# Design review: an antibody Fv against a Tol-pal system-associated acyl-CoA thioesterase

Target, a Tol-pal system-associated acyl-CoA thioesterase from a Gammaproteobacteria bacterium: MSKVHRCRDLDIFVFVEDTDFQGIVYHANYLKYFERARSSCLKDLDISQSEEIAVGKVFIIKTINIEFVKPAKIEDNLVVSSEIEYSSNARLFFHQQIKRKESDDIICSGKVEVCFYDQNKDKPVAFPKKLLKVFKNE

Starting antibody Fv, heavy chain then light chain: VH: QVQLVQSGAEVKKPGSSVKVSCKASGYIFDEDKTHWVRQAPGQGLEWMGWIKLGSGTTQYNEKFKGRVTITADKSTSTAYMELSSLRSEDTAVYYCARPGIRTTYWGQGTTVTVSS VL: DIQMTQSPSSLSASVGDRVTITCKASQNIYKLLAWYQQKPGKAPKSLISSNGNLQSGVPSRFSGSGSGTDFTLTISSLQPEDFATYFCQQQYDSRLTFGQGTKVEIK

Here is the predicted structure of the unmutated complex.
């Protein structure tokens, strides 16, 4: 059985700056919403990306698969839900979904493959122990 | 890693009511829905309704004409489904289910038999 | 409500056969379709979500394809443990609807 950690939901309000001339969220901005949710999840697990960057280590995206279902529009209230699936000490998948809060409409969903990279050694390395502990708890 | 444990089997007479519980363990999000779905012998799955634990908001299948009431006790992470004015055709296995992002979590099912 | 029409209602197959089950939605549901396996006396087991996301612990012989209204579950080489009933379910609308099921029996 694979181990999964459910992240806290992240609320997003759609501002004018997120939308194109039609008032519809530009597709690339959903990736930014996903990123905010992943960053918030790591913060909730007491993982400081700025501290990791200071020692030359970063989380990087290897692949993203995303399905656009319905557009979000200006002033929508969105919820980003995320789960982390453990694959190995060097590979995690974030399963993420965005819904419109009021209608419960699915806006988009995605699967994000993440690894942890040591810039000084120029190679992937194992994730921080704080993150891996979530999947190895007794 | 949500686990759903339902109350035990029940035998009921026509005209009575049944209340089935579904206790969730693991981390529970207030905005997630707990659904109730039933399956009569040899039949498919039939959706009855859902509740959001946090707000208590519900939606019901109109087929049951107000005979179904879904409630929740947030302090115990338990959802309840009550079906009143029971008929023989209400004989079924009743499931609770919680859709997740990757998978749907199902309770083990509760057999309700309605016979005179 | 979104109607899910599943076919066939039953089929007989031998171990090693390729099995194909279809599911048709009454409206566009994009790729938002789940497949379940159910054995007698057990709750449904999730096989595939979002019409392509194989659940953990599910053998790779199971695959889902299609989008929009027409969907297919394929078992590439049927195994003895695969004799069960299979259901599709749309994940588009919170008012859940299911296919009527396909019983896969040993020939």
């Amino acid at each position: 059985m694979s181990k999964v950690h459910r992240c806290r939901d992240l609320d997003i309000f759609v501002f004018v700056e997120d939308t194109d001339f039609q008032g519809i969220v530009y597709h690339a901005n959903y990736l930014k919403y996903f990123e905010r949710a992943r960053s918030s999840c790591l913060k909730d697990l007491d993982i400081s990306q700025s501290e990791e960057i200071a020692v030359g280590k970063v989380f990087i995206i290897k692949t993203i698969n995303i399905e656009f279902v319905k557009p979000a529009k200006i002033e929508d209230n969105l919820v980003v839900s995320s789960e982390i699936e453990y694959s190995s000490n060097a590979r995690l998948f974030f399963h993420q979904q965005i819904k419109r809060k009021e209608s419960d409409d699915i806006i988009c969903s995605g699967k994000v493959e993440v690894c942890f990279y040591d810039q000084n050694k120029d190679k992937p390395v194992a994730f921080p122990k704080k993150l891996l502990k979530v999947f190895k708890n007794e | 890693q949500v686990q759903l444990v339902q109350s035990g089997a029940e035998v009921k007479k026509p005209g009575s009511s049944v209340k089935v519980s579904c206790k969730a363990s693991g981390y529970i999000f207030d905005e997630d829905k707990t659904h109730w779905v039933r399956q009569a012998p040899g039949q498919g799955l039939e959706w009855m309704g859902w509740i959001k634990l946090g707000s208590g908001t519900t939606q019901y299948n109109e087929k049951f004409k107000g005979r179904v009431t879904i409630t929740a006790d947030k302090s115990t992470s338990t959802a309840y489904m009550e079906l009143s004015s029971l008929r023989s055709e209400d004989t079924a296995v009743y499931y609770c289910a919680r859709p997740g992002i990757r998978t749907t979590y199902w309770g083990q099912g509760t057999t309700v038999t309605v016979s005179s | 409500d979104i109607q899910m029409t599943q076919s066939p209602s039953s089929l007989s197959a031998s171990v090693g056969d390729r099995v194909t089950i279809t599911c048709k939605a009454s409206q566009n549901i994009y790729k938002l379709l789940a497949w379940y396996q159910q054995k007698p006396g057990k709750a449904p087991k999730s096989l595939i979500s979002s019409n392509g996301n194989l659940q953990s612990g599910v053998p790779s012989r199971f695959s889902g394809s299609g989008s929009g209204t027409d969907f297919t579950l394929t078992i590439s080489s049927l195994q003895p443990e695969d004799f069960a009933t299979y259901f599709c379910q749309q994940q588009y609308d919170s008012r859940l609807t299911f296919g009527q099921g396909t019983k896969v029996e040993i020939k």

## The site

Residues are numbered sequentially along each chain shown. All structures and binding outcomes here were computed, and none was measured.

The antibody sat across target strands carrying R6, E67, S81 to E85 and H95 to Q97, and nearby loops including C7 to D9, V69, K70 and D104. The surface mixes acidic, basic and greasy side chains. In the starting design, heavy F29 packed against target R6, C7 and R8, while heavy D32 and K33 formed salt bridges with target R6 and D104. Heavy I101 covered target R6, S81, S82, E83 and H95, and heavy R102 paired with E85 and H95. The light chain added Y30 at target V69, K31 at E67, S56 at S2 and Y92 at K70.

The starting design was the first parent sequence. Each variant was compared with the current parent, and replaced it only if predicted to be better.

## Heavy F29 and light N53

The first variant carried heavy F29N + K52Y + G100S. It was predicted to bind more weakly, so the parent sequence stayed. F29 had packed on target R6, C7 and R8, while K52 and G100 had only marginal contact with target K101 and E83. The model gave no dependable placement for the variant, so its new contacts cannot be read. Asparagine is smaller and more polar than phenylalanine, which may have cost packing, but the three changes were not separated.

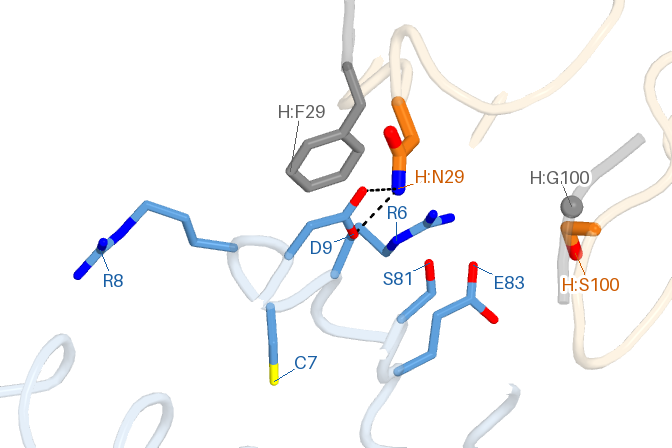
Heavy F29N and G100S near target R6, C7, R8, D9, S81 and E83, with the old side chains gray, the new ones orange and the target's residues blue. The close-ups each come from a single predicted structure, whose polar contacts are dashed; some don't hold up in repeat predictions, and the text doesn't count them.

Light N53F was tested alone, and its predicted affinity was about the same as the parent's; the change was not kept. N53 had no steady contact with the target, whereas F53 packed on target K111. Heavy F29 also reached target D9, and heavy I101 reached Q96. The contacts do not explain why these additions brought no predicted gain.

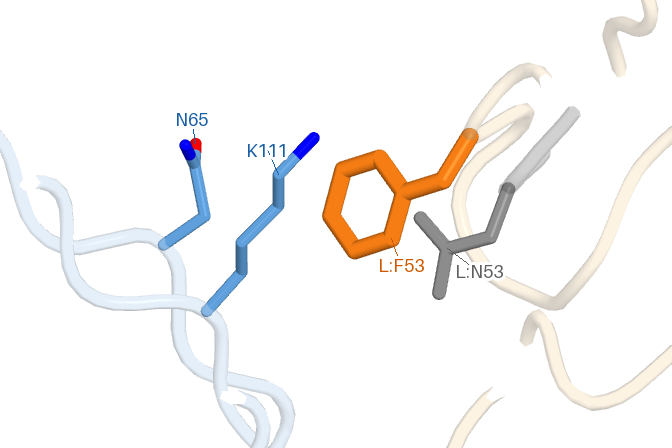
Light N53F beside target N65 and K111.

## The heavy third loop: positions 101 and 102

Heavy I101H, a single change, ranked far lower in the predictions, and I101 was retained. The isoleucine had packed on target R6, S81, S82, E83 and H95. With histidine, the model no longer placed the antibody reliably. Histidine is more polar than isoleucine, so lost greasy packing is a possible reason.

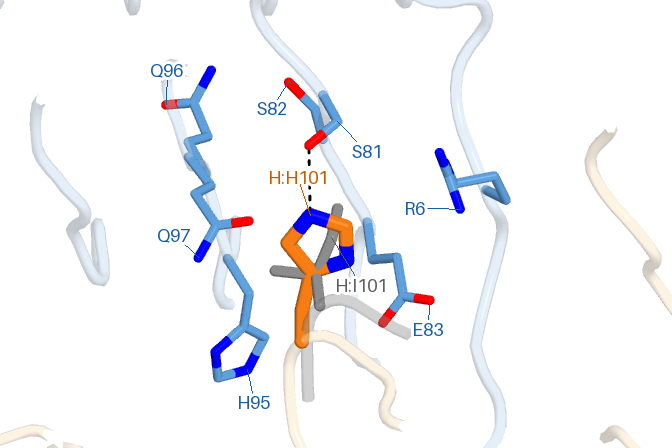
Heavy I101H near target R6, S81, S82, E83, H95, Q96 and Q97.

The same I101H was then combined with heavy R102H and light S56Y. This variant was predicted to bind about as well as the parent sequence, which remained in place. H101 hydrogen-bonded to target S81, packed on S81, S82, E83 and Q97, and made a backbone hydrogen bond to E83. H102 kept contact with E85 and H95 through packing and hydrogen bonds, but lost the arginine's salt bridge. Light Y56 exchanged a hydrogen bond to S2 for packing on K3. Histidine at 101 was therefore tolerated in this company, though which partner helped is unknown.

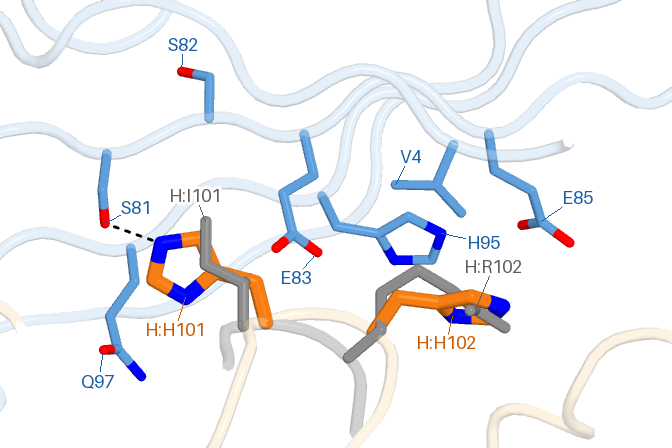
Heavy I101H and R102H near target V4, S81, S82, E83, E85, H95 and Q97.

Heavy F29R + I101T + R102E came next. The combination was expected to reduce affinity greatly, and none of it was carried forward. F29 and I101 had supplied packing, and R102 a salt bridge with target E85. No trustworthy arrangement emerged for the variant. Charge offers a likely reason: R29 would bring positive charge towards target R6 and R8, and E102 negative charge towards E85. The individual costs remain unresolved.

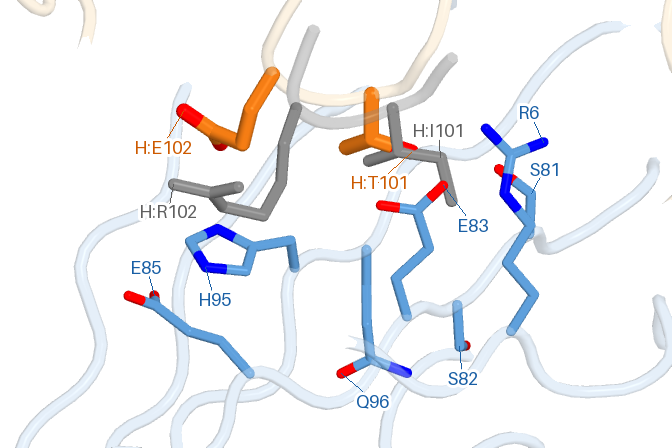
Heavy I101T and R102E near target R6, S81, S82, E83, E85, H95 and Q96.

## Heavy D32 at target R6

Heavy D32S was predicted to weaken binding, and D32 was kept. The aspartate had formed a salt bridge with target R6; the serine made no steady contact. Heavy R102 also lost its packing on E85. Serine carries no charge to pair with R6, which probably accounts for at least part of the decline.

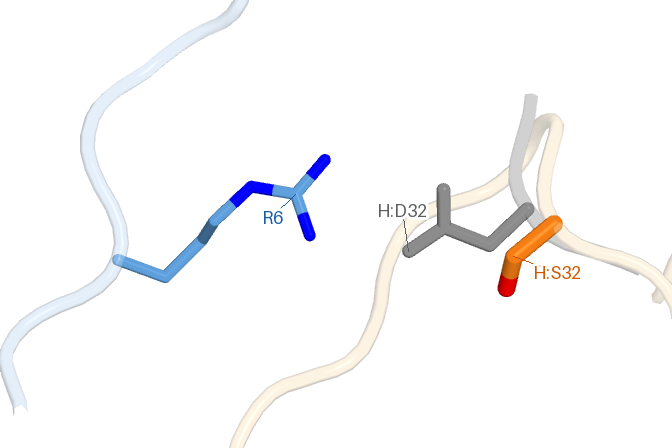
Heavy D32S beside target R6.

## Position 101 and its neighbors

Heavy I101K, tested alone, was predicted to bind far more weakly, leaving the parent sequence unchanged. Isoleucine's packing across target R6, S81, S82, E83 and H95 could not be matched to a dependable set of lysine contacts. Lysine is charged where isoleucine is greasy, and it would approach the like-charged R6. That may outweigh any attraction to E83.

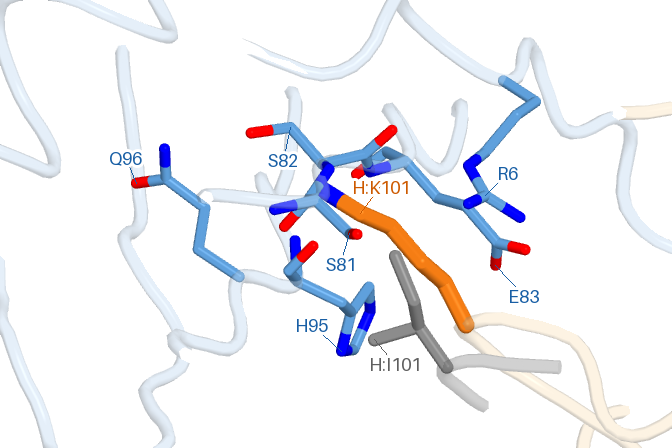
Heavy I101K, laid onto the parent's pose, near target R6, S81, S82, E83, H95 and Q96.

Heavy D32Q + I101R + light K31G also ranked far lower by prediction, and all three changes were dropped. In the parent, D32 paired with target R6, I101 packed over the strand residues and light K31 packed on E67. The variant had no reliable modelled placement. Glutamine lacks aspartate's negative charge, arginine adds a positive charge near R6, and glycine has no side chain to cover E67. Any of these could have contributed.

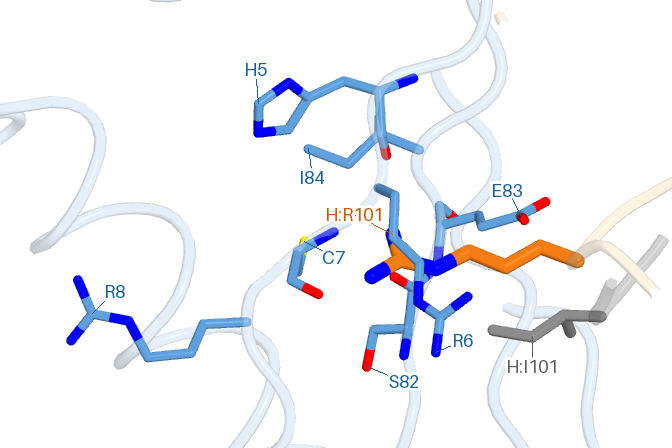
Heavy I101R, laid onto the parent's pose, near target H5, R6, C7, R8, S82, E83 and I84.

## Light Y30 at target V69

Light Y30L was predicted to bind more weakly, so Y30 stayed. The tyrosine side chain had packed on V69 and hydrogen-bonded to that residue's backbone. Leucine preserved the packing but lost the hydrogen bond, and neighboring light L32 lost its contact with V69. The likely lesson is that grease alone does not replace tyrosine's polar group here.

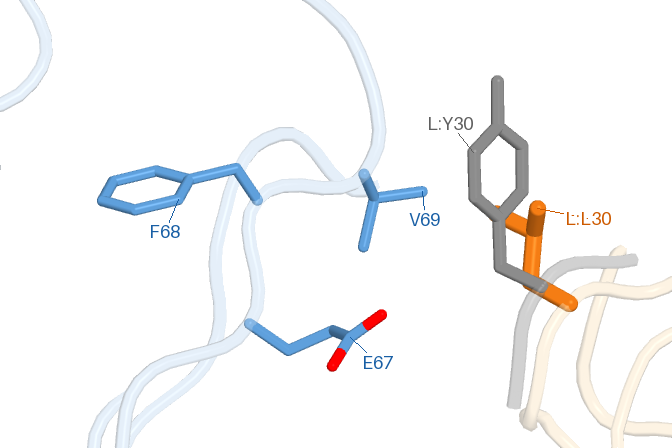
Light Y30L near target E67, F68 and V69.

## Heavy positions 29 and 101 around target R6

Heavy F29L + I101F + light S56Y was expected to reduce affinity by a large margin, and the parent sequence stood. F29 and I101 had both packed around R6, and light S56 had hydrogen-bonded to S2. The variant's contacts could not be assigned with any assurance. Phenylalanine at 101 is greasy but bulkier than isoleucine, so size may have mattered there, although three changes were made together.

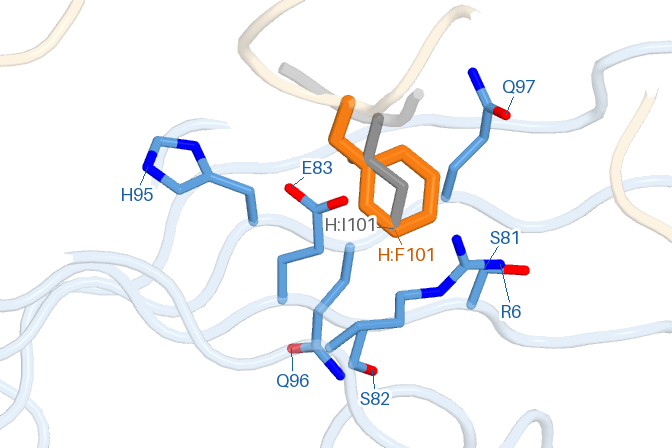
Heavy I101F near target R6, S81, S82, E83, H95, Q96 and Q97.

Heavy F29W isolated the first of those positions. It was predicted to bind more weakly, and F29 was retained. Tryptophan held no steady contact with the target, in place of the phenylalanine's packing on R6, C7 and R8. Heavy R102 also stopped packing on E85. Tryptophan is the larger aromatic, so it may simply have been too big for this spot.

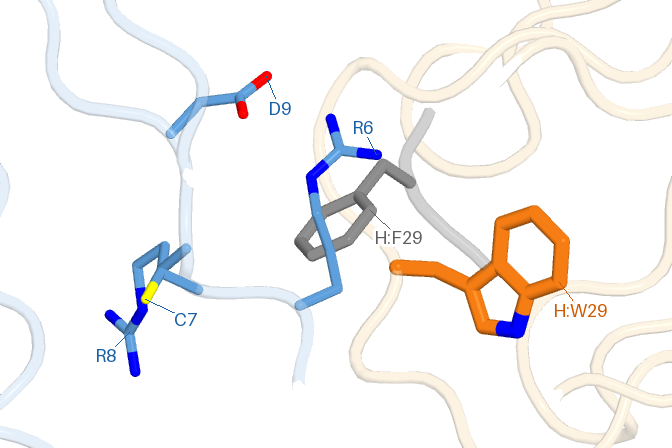
Heavy F29W near target R6, C7, R8 and D9.

Heavy F29Y + I101H + light S94L ranked far lower in the predictions, and nothing from it was adopted. It altered two packing residues, plus a light-chain serine with only a marginal contact to D104. Again there was no settled modelled interface to compare. The I101H change had also fared badly alone, so it may have contributed, but the roles of Y29 and L94 cannot be isolated.

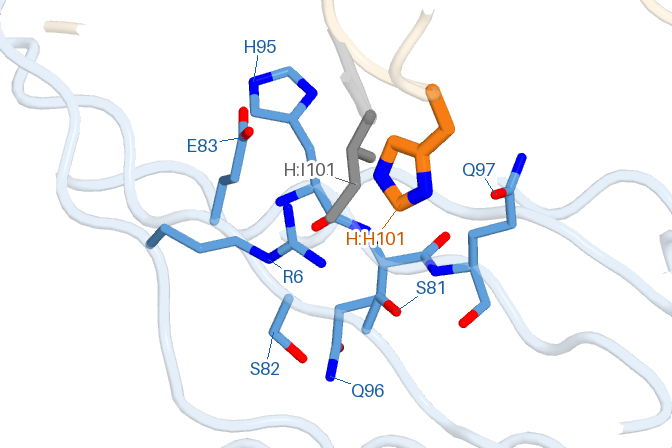
Heavy I101H, laid onto the parent's pose, near target R6, S81, S82, E83, H95, Q96 and Q97.

## Heavy 102 at target E85 and H95

Heavy R102I was tested alone. It was predicted to bind far more tightly, and I102 entered the parent sequence. The arginine had packed on E85 and H95, with a salt bridge to E85 and a hydrogen bond to H95. Isoleucine gave up those polar links but packed on V4, E83, E85 and H95, and its backbone hydrogen-bonded to E83. Heavy I101 gained a backbone hydrogen bond to E83 and packing on Q97, while losing R6. Light L32 and Y92 lost contacts with V69 and K70. The greasy match with V4 probably helped outweigh these losses.

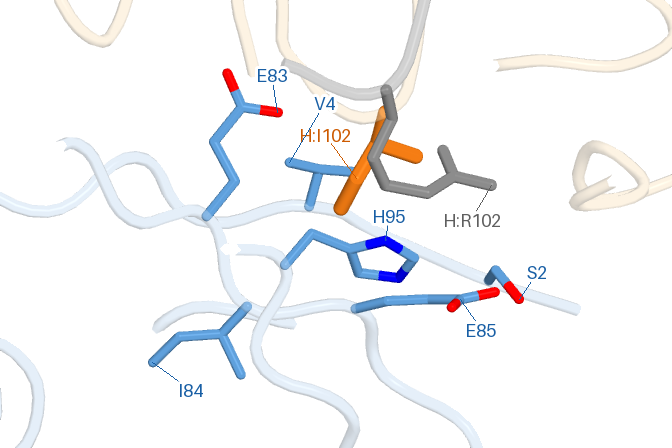
Heavy R102I near target S2, V4, E83, I84, E85 and H95.

## Heavy 27 and 103, and light 32

Heavy Y27G + T103S + light L32F was built on the parent carrying I102. It was predicted to strengthen binding, and all three changes were carried forward. G27 gave up the tyrosine's packing on H5 and R6. S103 gained packing on V4 and both side-chain and backbone hydrogen bonds to E83, where T103 had made no steady contact. Light F32 packed on V69, I106 and S109, whereas L32 had touched only I106. The larger aromatic may explain that wider coverage, but the gain belongs to the set.

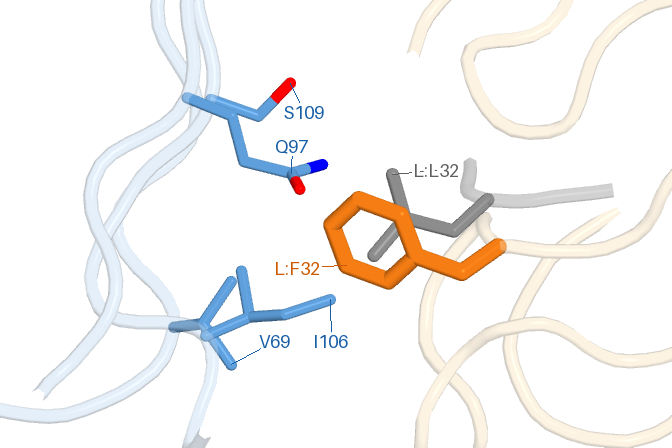
Light L32F near target V69, Q97, I106 and S109.

## The overall best design

The best design combined heavy Y27G, R102I and T103S with light L32F, and was predicted to bind far more tightly than the starting design.

Final antibody Fv, heavy chain then light chain: VH: QVQLVQSGAEVKKPGSSVKVSCKASGGIFDEDKTHWVRQAPGQGLEWMGWIKLGSGTTQYNEKFKGRVTITADKSTSTAYMELSSLRSEDTAVYYCARPGIISTYWGQGTTVTVSS VL: DIQMTQSPSSLSASVGDRVTITCKASQNIYKFLAWYQQKPGKAPKSLISSNGNLQSGVPSRFSGSGSGTDFTLTISSLQPEDFATYFCQQQYDSRLTFGQGTKVEIK

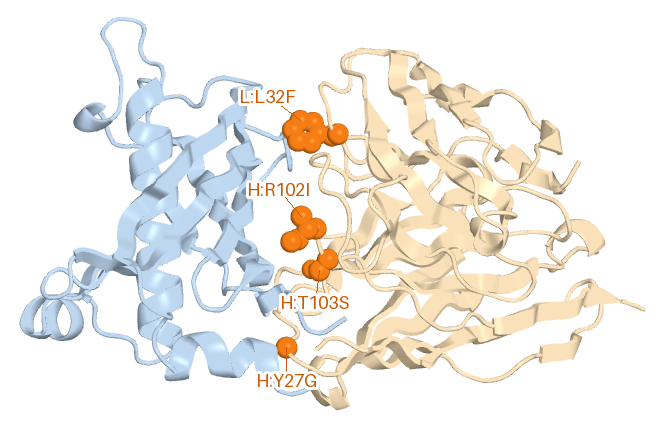
The whole final complex, with the target pale blue, the binder pale orange and the side chains that differ from the start shown as orange spheres.

## What this target wants from a binder

The predictions favor a compact, greasy heavy third loop. Isoleucine at 102 suits the patch around V4, E83, E85 and H95, and was the clearest single improvement. At 101, isoleucine is the safest choice: histidine and lysine each failed alone, and threonine, arginine and phenylalanine fared badly in combinations. Histidine held level only alongside H102 and Y56. Serine at 103 looks useful beside V4 and E83, though it was never tested alone.

In the heavy first loop, phenylalanine at 29 is favored at R6, C7 and R8; tryptophan was worse alone, and no other replacement tested there appeared in a better variant. Position 32 calls for a negative charge facing R6. Keeping K33 opposite D104 is sensible, though it was never varied. Heavy E31 lies close to the like-charged D9, an untested liability.

On the light chain, position 30 favors tyrosine, which can both pack and hydrogen-bond at V69. An aromatic at 32 looks promising against V69, I106 and S109, with its separate effect unproven. Asparagine at 53 can stay: phenylalanine brought no predicted benefit, and in the final model N53 hydrogen-bonded to E85 and K111.

Above all, the predictions advise against placing charge at heavy 101, removing the charge at heavy 32, or assuming that an extra contact means tighter binding.